# A minibinder against the ferric uptake regulation protein

A tyrosine stands out from a helix of the Campylobacter jejuni ferric uptake regulation protein, and our 87-residue minibinder starts with hydrophobic side chains gathered around it. All structures here are models, and the effects on binding are computed from them rather than measured.

Target: MLIENVEYDVLLERFKKILRQGGLKYTKQREVLLKTLYHSDTHYTPESLYMEIKQAEPDLNVGIATVYRTLNLLEEAEMVTSISFGSAGKKYELANKPHHDHMICKNCGKIIEFENPIIERQQALIAKEHGFKLTGHLMQLYGVCGDCNNQKAKVKI

Starting binder: ENAPKIPLGSDIPPEQRKEVLAFSKKVLIEPSAKDPDADELVVDVKLLGVVRNGNRLAAELKLTYQDKEDKSKIGILPVIMNLKVVN

Predicted starting complex, target first:
Amino acid sequence: MLIENVEYDVLLERFKKILRQGGLKYTKQREVLLKTLYHSDTHYTPESLYMEIKQAEPDLNVGIATVYRTLNLLEEAEMVTSISFGSAGKKYELANKPHHDHMICKNCGKIIEFENPIIERQQALIAKEHGFKLTGHLMQLYGVCGDCNNQKAKVKI
Amino acid sequence: ENAPKIPLGSDIPPEQRKEVLAFSKKVLIEPSAKDPDADELVVDVKLLGVVRNGNRLAAELKLTYQDKEDKSKIGILPVIMNLKVVN
């Protein structure tokens, strides 16, 4: 509880700094965007984040272009991470969440979050072998989920 | 191998592309101009591509935004906007 409150305050100060450096004003609209990301365990498209903000704060005027612009800035500053679905766009989450990697179904868009300590160790060993100081990683695996495979909807190879 | 960028649907007729662009301009430009708390205006929208899968569209757009207080501050932002076709 107290630790979570301190973490939000740290994120908020970083958010204000990122906005200032990006030439954007710190506004209630943008803070509500940060709060929505902070309290959620889901990945958002810009559209679904916009709708969540409108539902949470129906009296607040926020334009969807503000959501696009703010997410882009936060991604450039590495405060959020994204998962690409190619022509279907991106989904976003805060980069401060506990580490996890993603498997993404190219057929239905299902996202499976996972963490595997064996993979993490191998990444560290490879970095050590090259004299590289590892500060993080992003791993996104693309494929077809079990449900889509079992529907016999596979295209000819 | 990089993640392929395969469209979820097919391309659409030119007349529908005009409709998608007109709708995108309406939902992006007009609200930015009317929002008293917005610090940027969307001043142009260009349609780069669009694909359709059933009643869903994914429109690739290029937004041009301009700072409300400093008109010389102009930026470009490519986005994918997901739309639903309704009757």
């Amino acid at each position: 509880m107290l630790i979570e409150n301190v973490e939000y305050d740290v994120l908020l100060e970083r958010f204000k700094k990122i906005l200032r450096q990006g030439g954007l004003k710190y506004t209630k609209q943008r803070e509500v965007l940060l709060k929505t990301l902070y309290h959620s365990d889901t990945h958002y498209t810009p559209e679904s984040l916009y709708m969540e903000i409108k539902q949470a704060e129906p009296d607040l005027n926020v334009g969807i272009a503000t959501v696009y612009r703010t997410l882009n800035l936060l991604e450039e500053a590495e405060m959020v991470t994204s998962i690409s679905f190619g022509s279907a766009g991106k989904k976003y989450e805060l980069a401060n969440k506990p580490h996890h990697d993603h498997m993404i179904c190219k057929n239905c868009g299902k996202i499976i979050e996972f963490e595997n300590p064996i993979i993490e160790r191998q990444q560290a060993l490879i970095a050590k072998e090259h004299g590289f100081k590892l500060t993080g990683h992003l791993m996104q695996l693309y494929g077809v989920c079990g449900d889509c495979n079992n529907q016999k909807a596979k295209v000819k190879i | 191998e990089n993640a392929p960028k395969i469209p979820l649907g097919s391309d659409i007729p030119p007349e529908q592309r005009k409709e998608v662009l007109a709708f995108s301009k309406k939902v992006l430009i007009e609200p930015s101009a009317k929002d008293p708390d917005a610090d940027e205006l969307v001043v142009d929208v260009k349609l780069l591509g669009v694909v359709r899968n059933g009643n869903r569209l994914a429109a690739e757009l290029k937004l041009t935004y301009q700072d409300k207080e400093d008109k010389s501050k102009i930026g470009i932002l490519p986005v994918i906007m997901n739309l639903k076709v309704v009757n």

That tyrosine is the target's Y68, covered by binder L28, L77, V79 and M81. Nearby, binder D39 and E40 form salt bridges with target R30 and R69. Each round changes the working design, the best binder so far.

## Round 1: V79W

Binder V79, on strand 4, rests against target Y68. With tryptophan there, the design ranks far lower. No reliable pose emerges, perhaps because the indole is too large for the space.

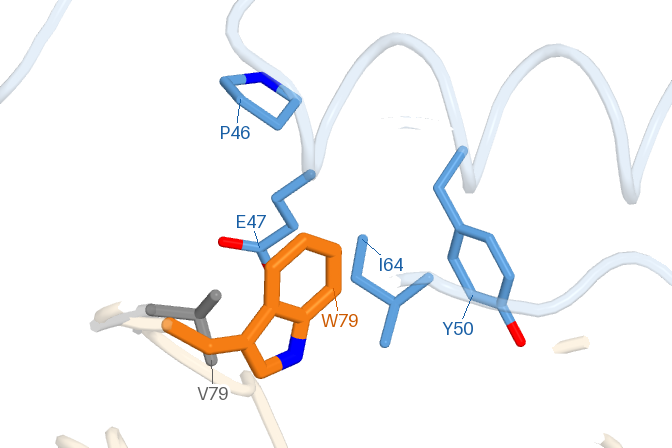
V79W near target P46, E47, Y50 and I64, with the old binder laid onto the new pose; old side chain gray, new orange, target residues blue. Here and below, any dashes link polar atoms that lie close in one sampled model; only those that persist from model to model count as bonds in the text.

## Round 2: I80Q

Next along the strand, I80 lies against target S87, A88 and G89. Glutamine is predicted to weaken binding greatly. The binder cannot be placed with confidence, and I suspect this position prefers a β-branched, strand-favoring residue.

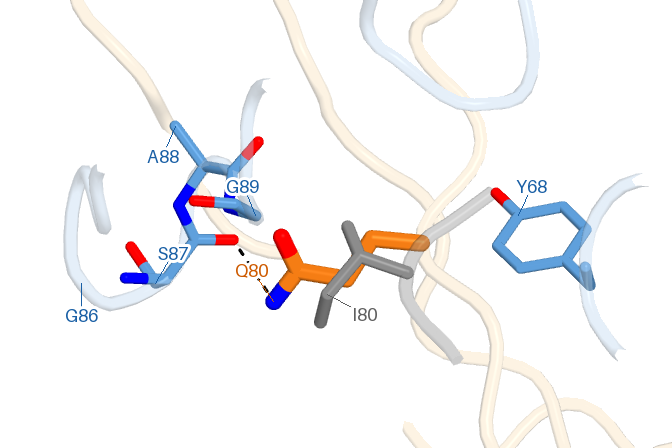
I80Q with target Y68 and G86 through G89.

## Round 3: E40L + A58Q

E40, on strand 2, touches target L24 and pairs with R69, while A58, on strand 3, grazes target S87. The predicted effect is strongly negative. The pose becomes uncertain; losing the salt bridge is a plausible cause, but either change could be responsible.

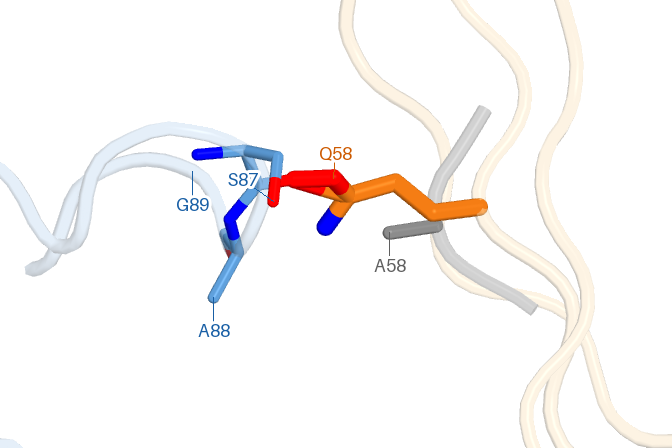
A58Q with target S87, A88 and G89.

## Round 4: E40W + I80Y

Aromatics replace the glutamate paired with target R69 and the isoleucine against target S87 through G89. This design ranks far lower, with no dependable pose. Lost charge, added bulk or both may be to blame.

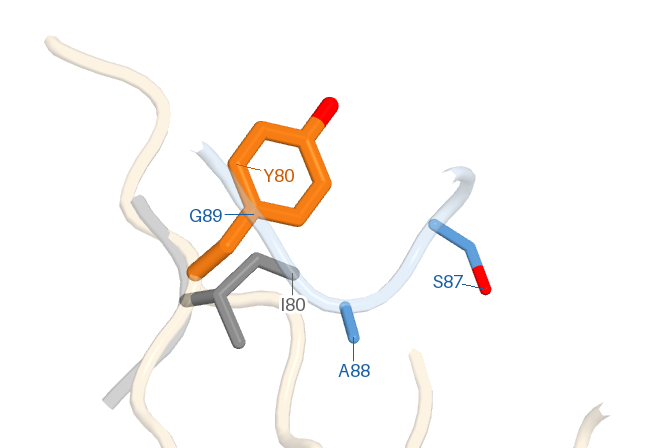
I80Y beside target S87, A88 and G89.

## Round 5: P7R + I80T

P7, on strand 1, has no lasting target contact, whereas I80 covers target S87 through G89. Together the changes are predicted to weaken binding sharply. Without a trustworthy pose, the contacts cannot tell us why.

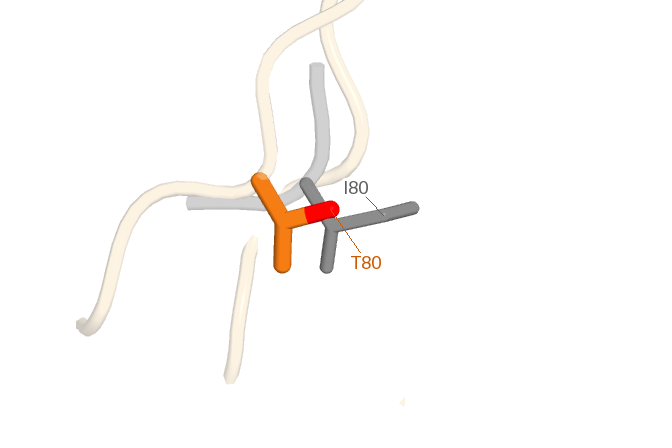
I80T, with the old binder laid onto the new pose and no target residue near enough to draw.

## Round 6: N55K + K62T

Neither loop residue N55 nor K62, on strand 3, steadily touches the target. The predicted effect is probably negative, so the starting sequence remains the working design. The new side chains also find no partner. Elsewhere, binder E69 loses its salt bridge to target K25 and binder D37 gains contact with target T27, so any effect seems indirect.

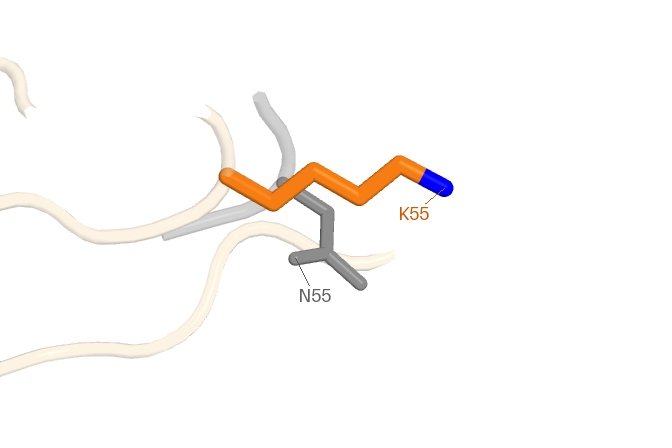
N55K, with no target residue close enough to show.

## Round 7: G75L + I80T

On strand 4, G75 makes no steady target contact, and I80 meets target S87 through G89. The pair ranks far higher and becomes the working design. L75 now leans on target R69, while T80 touches only G89. Leucine may supply packing that glycine cannot, though this round alone does not separate the changes.

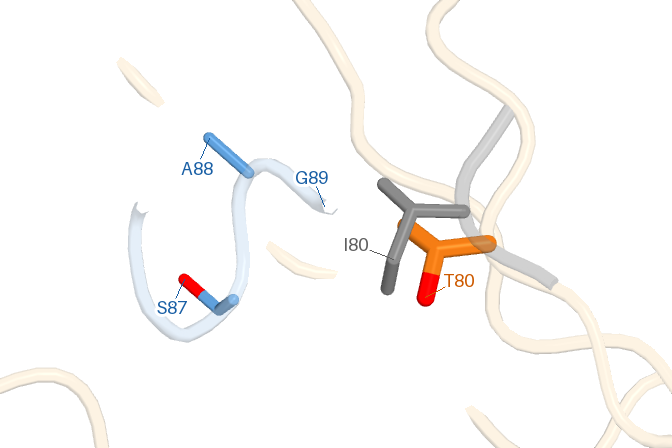
I80T with target S87, A88 and G89.

## Round 8: T80I

T80, which touches target G89, reverts to isoleucine. The ranking hardly moves, and T80 stays. Isoleucine regains target S87 to no evident benefit. Either β-branched residue serves here, which assigns the previous gain to G75L.

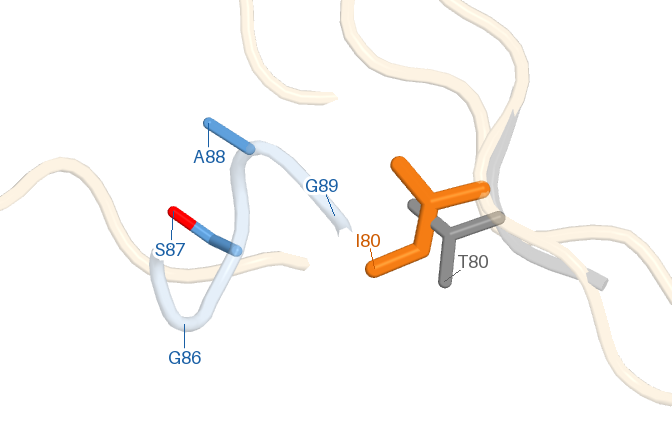
T80I alongside target G86 through G89.

## Round 9: P7K + L28H

P7 has no stable partner, but L28, on helix 1, sits against target A65 and Y68. The predicted effect is large and negative, and no convincing pose remains. A polar histidine may suit that hydrophobic patch poorly, although losing the proline could also matter.

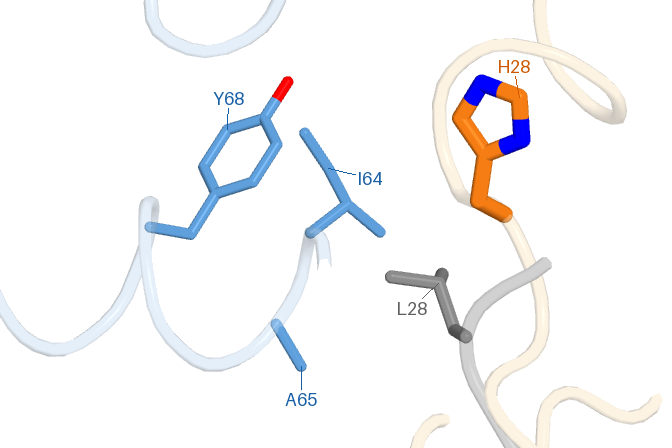
L28H with target I64, A65 and Y68.

## Round 10: L75E

Glutamate replaces the leucine lying against target R69. Predicted binding is about the same, so L75 is kept. E75 also packs against R69, with no salt bridge seen, suggesting that side-chain contact matters more here than charge.

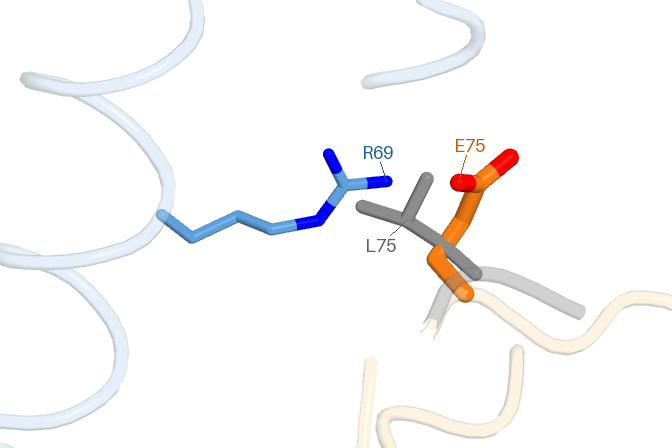
L75E beside target R69.

## Round 11: V27I + L77T

V27, on helix 1, brushes target I64, and L77, on strand 4, contacts target Y68 and N72. The design ranks lower. I27 still only brushes I64, while T77 loses Y68 and scarcely reaches N72. Uncovering the tyrosine is the likelier cause, though neither change is tested alone.

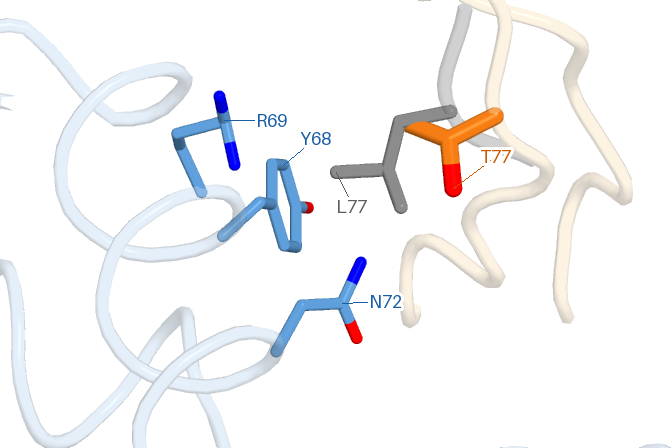
L77T with target Y68, R69 and N72.

## Round 12: V51S

V51, on strand 2, rests on target S87. The predicted effect of serine is neutral, and valine stays. S51 hydrogen-bonds to S87, apparently an even trade for the packing.

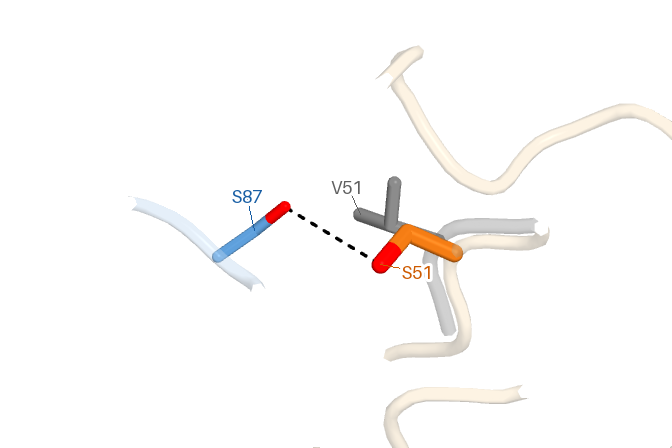
V51S next to target S87.

## Round 13: L75Y + N82H

L75 contacts target R69; N82, further along strand 4, hydrogen-bonds through its backbone to target E47 and also bonds to the backbone of target A88. The pair ranks about level and is not adopted. Y75 keeps R69 and adds hydrogen bonds to target N72 and E76. H82 bonds to the S87 and A88 backbones but loses E47. Gains and losses may cancel, or both changes may simply be tolerated.

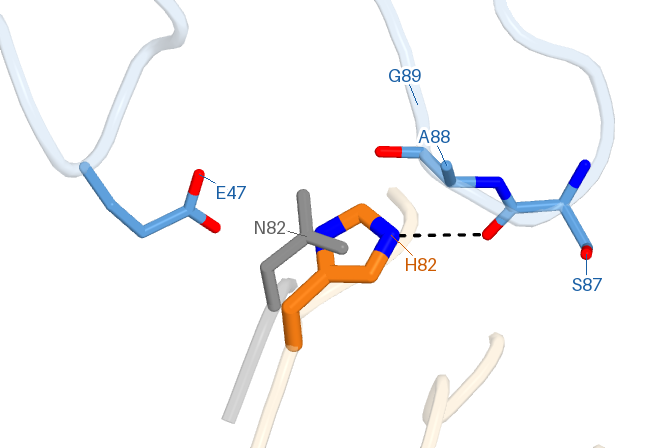
N82H with target E47, S87, A88 and G89.

## Round 14: L75G

The leucine against target R69 returns to glycine. This is predicted to weaken binding greatly, and the pose is no longer secure. Leucine, glutamate and tyrosine all reach R69, so glycine probably suffers from having no side chain, and its flexibility may also loosen the strand.

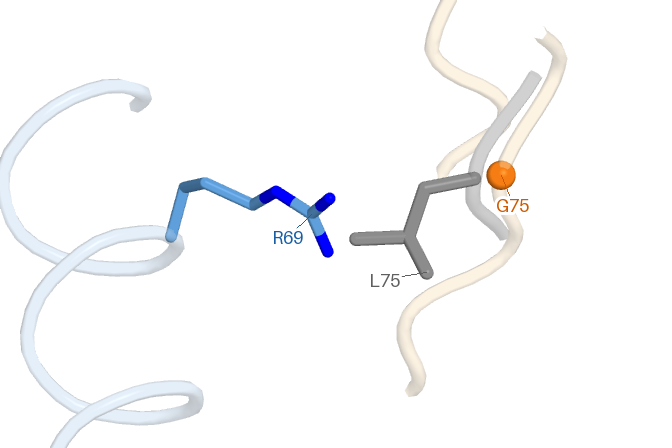
L75G with target R69.

## Round 15: P31E + V51S

P31, in helix 1, just grazes target G63, and V51 lies on target S87. The predicted effect is slightly positive, and both changes enter the working design. E31 has no steady target contact, and S51 only skims S87. Since V51S alone is neutral, removing a helix proline may help, but the contacts do not explain the gain.

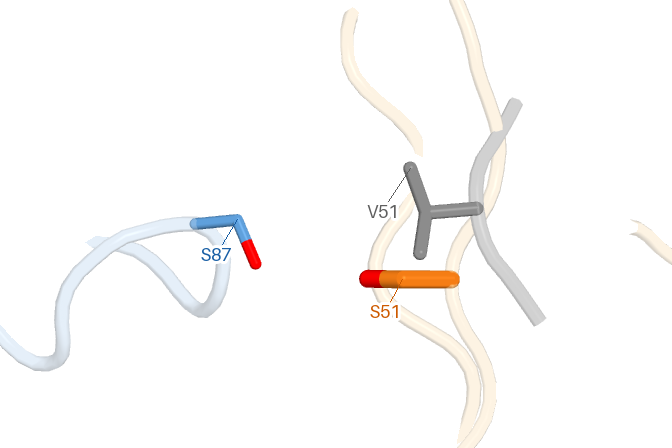
V51S beside target S87.

## Round 16: N53D + V79M

N53, on strand 2, lightly touches target K106 and N107, while V79 sits against target Y68. The predicted effect is negative. D53 has no lasting contact, and although M79 keeps Y68, binder L77 loses it. A longer side chain may crowd the cluster, consistent with V79W, but N53D could contribute.

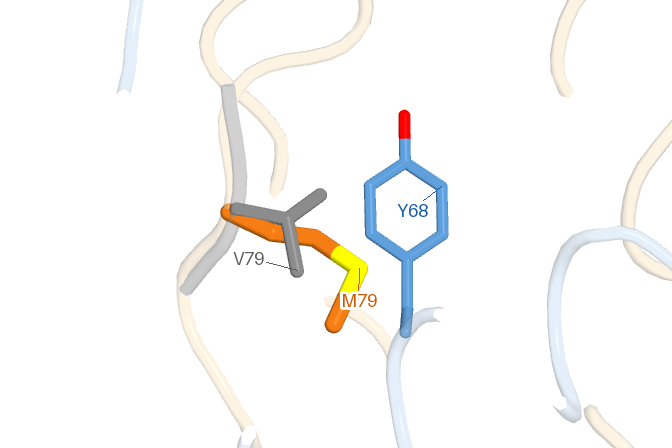
V79M with target Y68.

## Round 17: A3V

A3, in the binder's N-terminal loop, makes no steady target contact. Valine ranks slightly higher and is carried forward. It brushes target E47 and M51, and binder E69 gains a salt bridge with target K25. The extra nonpolar surface may help settle the terminus.

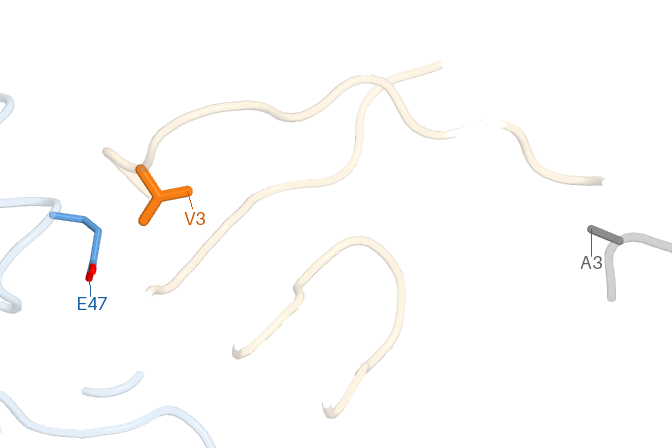
A3V near target E47, with the old binder laid onto the new pose.

## The design with A3V + P31E + V51S + G75L + I80T

This last working design is the best overall. It ranks far higher than the start and has a confidently predicted interface.

Final binder: ENVPKIPLGSDIPPEQRKEVLAFSKKVLIEESAKDPDADELVVDVKLLGVSRNGNRLAAELKLTYQDKEDKSKILILPVTMNLKVVN

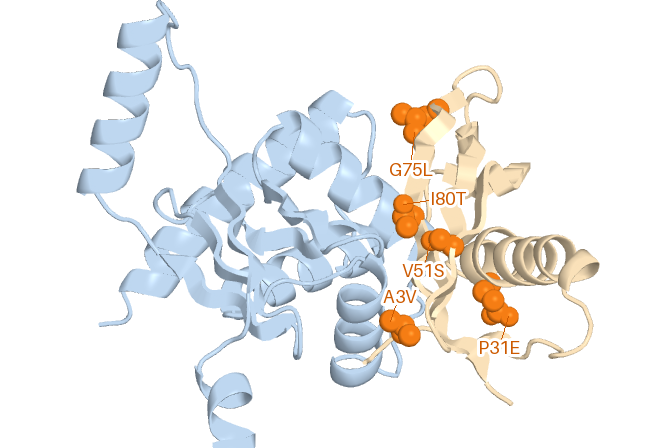
The final complex, target pale blue and binder pale orange, with side chains that differ from the start as orange spheres.

## What this target wants

The predictions favor a hydrophobic cover for target Y68, built from binder L28, L77, V79 and M81, with a compact residue at 79. The clearest gain comes from giving position 75 a side chain that reaches target R69. Leucine and glutamate serve about equally, as does tyrosine in the company of N82H.

Around this core, the favored models keep acidic D39 and E40 opposite target R30 and R69, binder Y65 against target A65 and R69, and binder E69 paired with target K25. They place β-branched threonine or isoleucine at 80, against target G89, and a hydrogen-bonding residue at 82, by the backbone of target A88.

The predictions argue most directly against glycine at 75, tryptophan at 79 and glutamine at 80. Polar residues at 28 or 77 and hydrophobic ones at 40 also look unfavorable, though that evidence comes only from paired changes.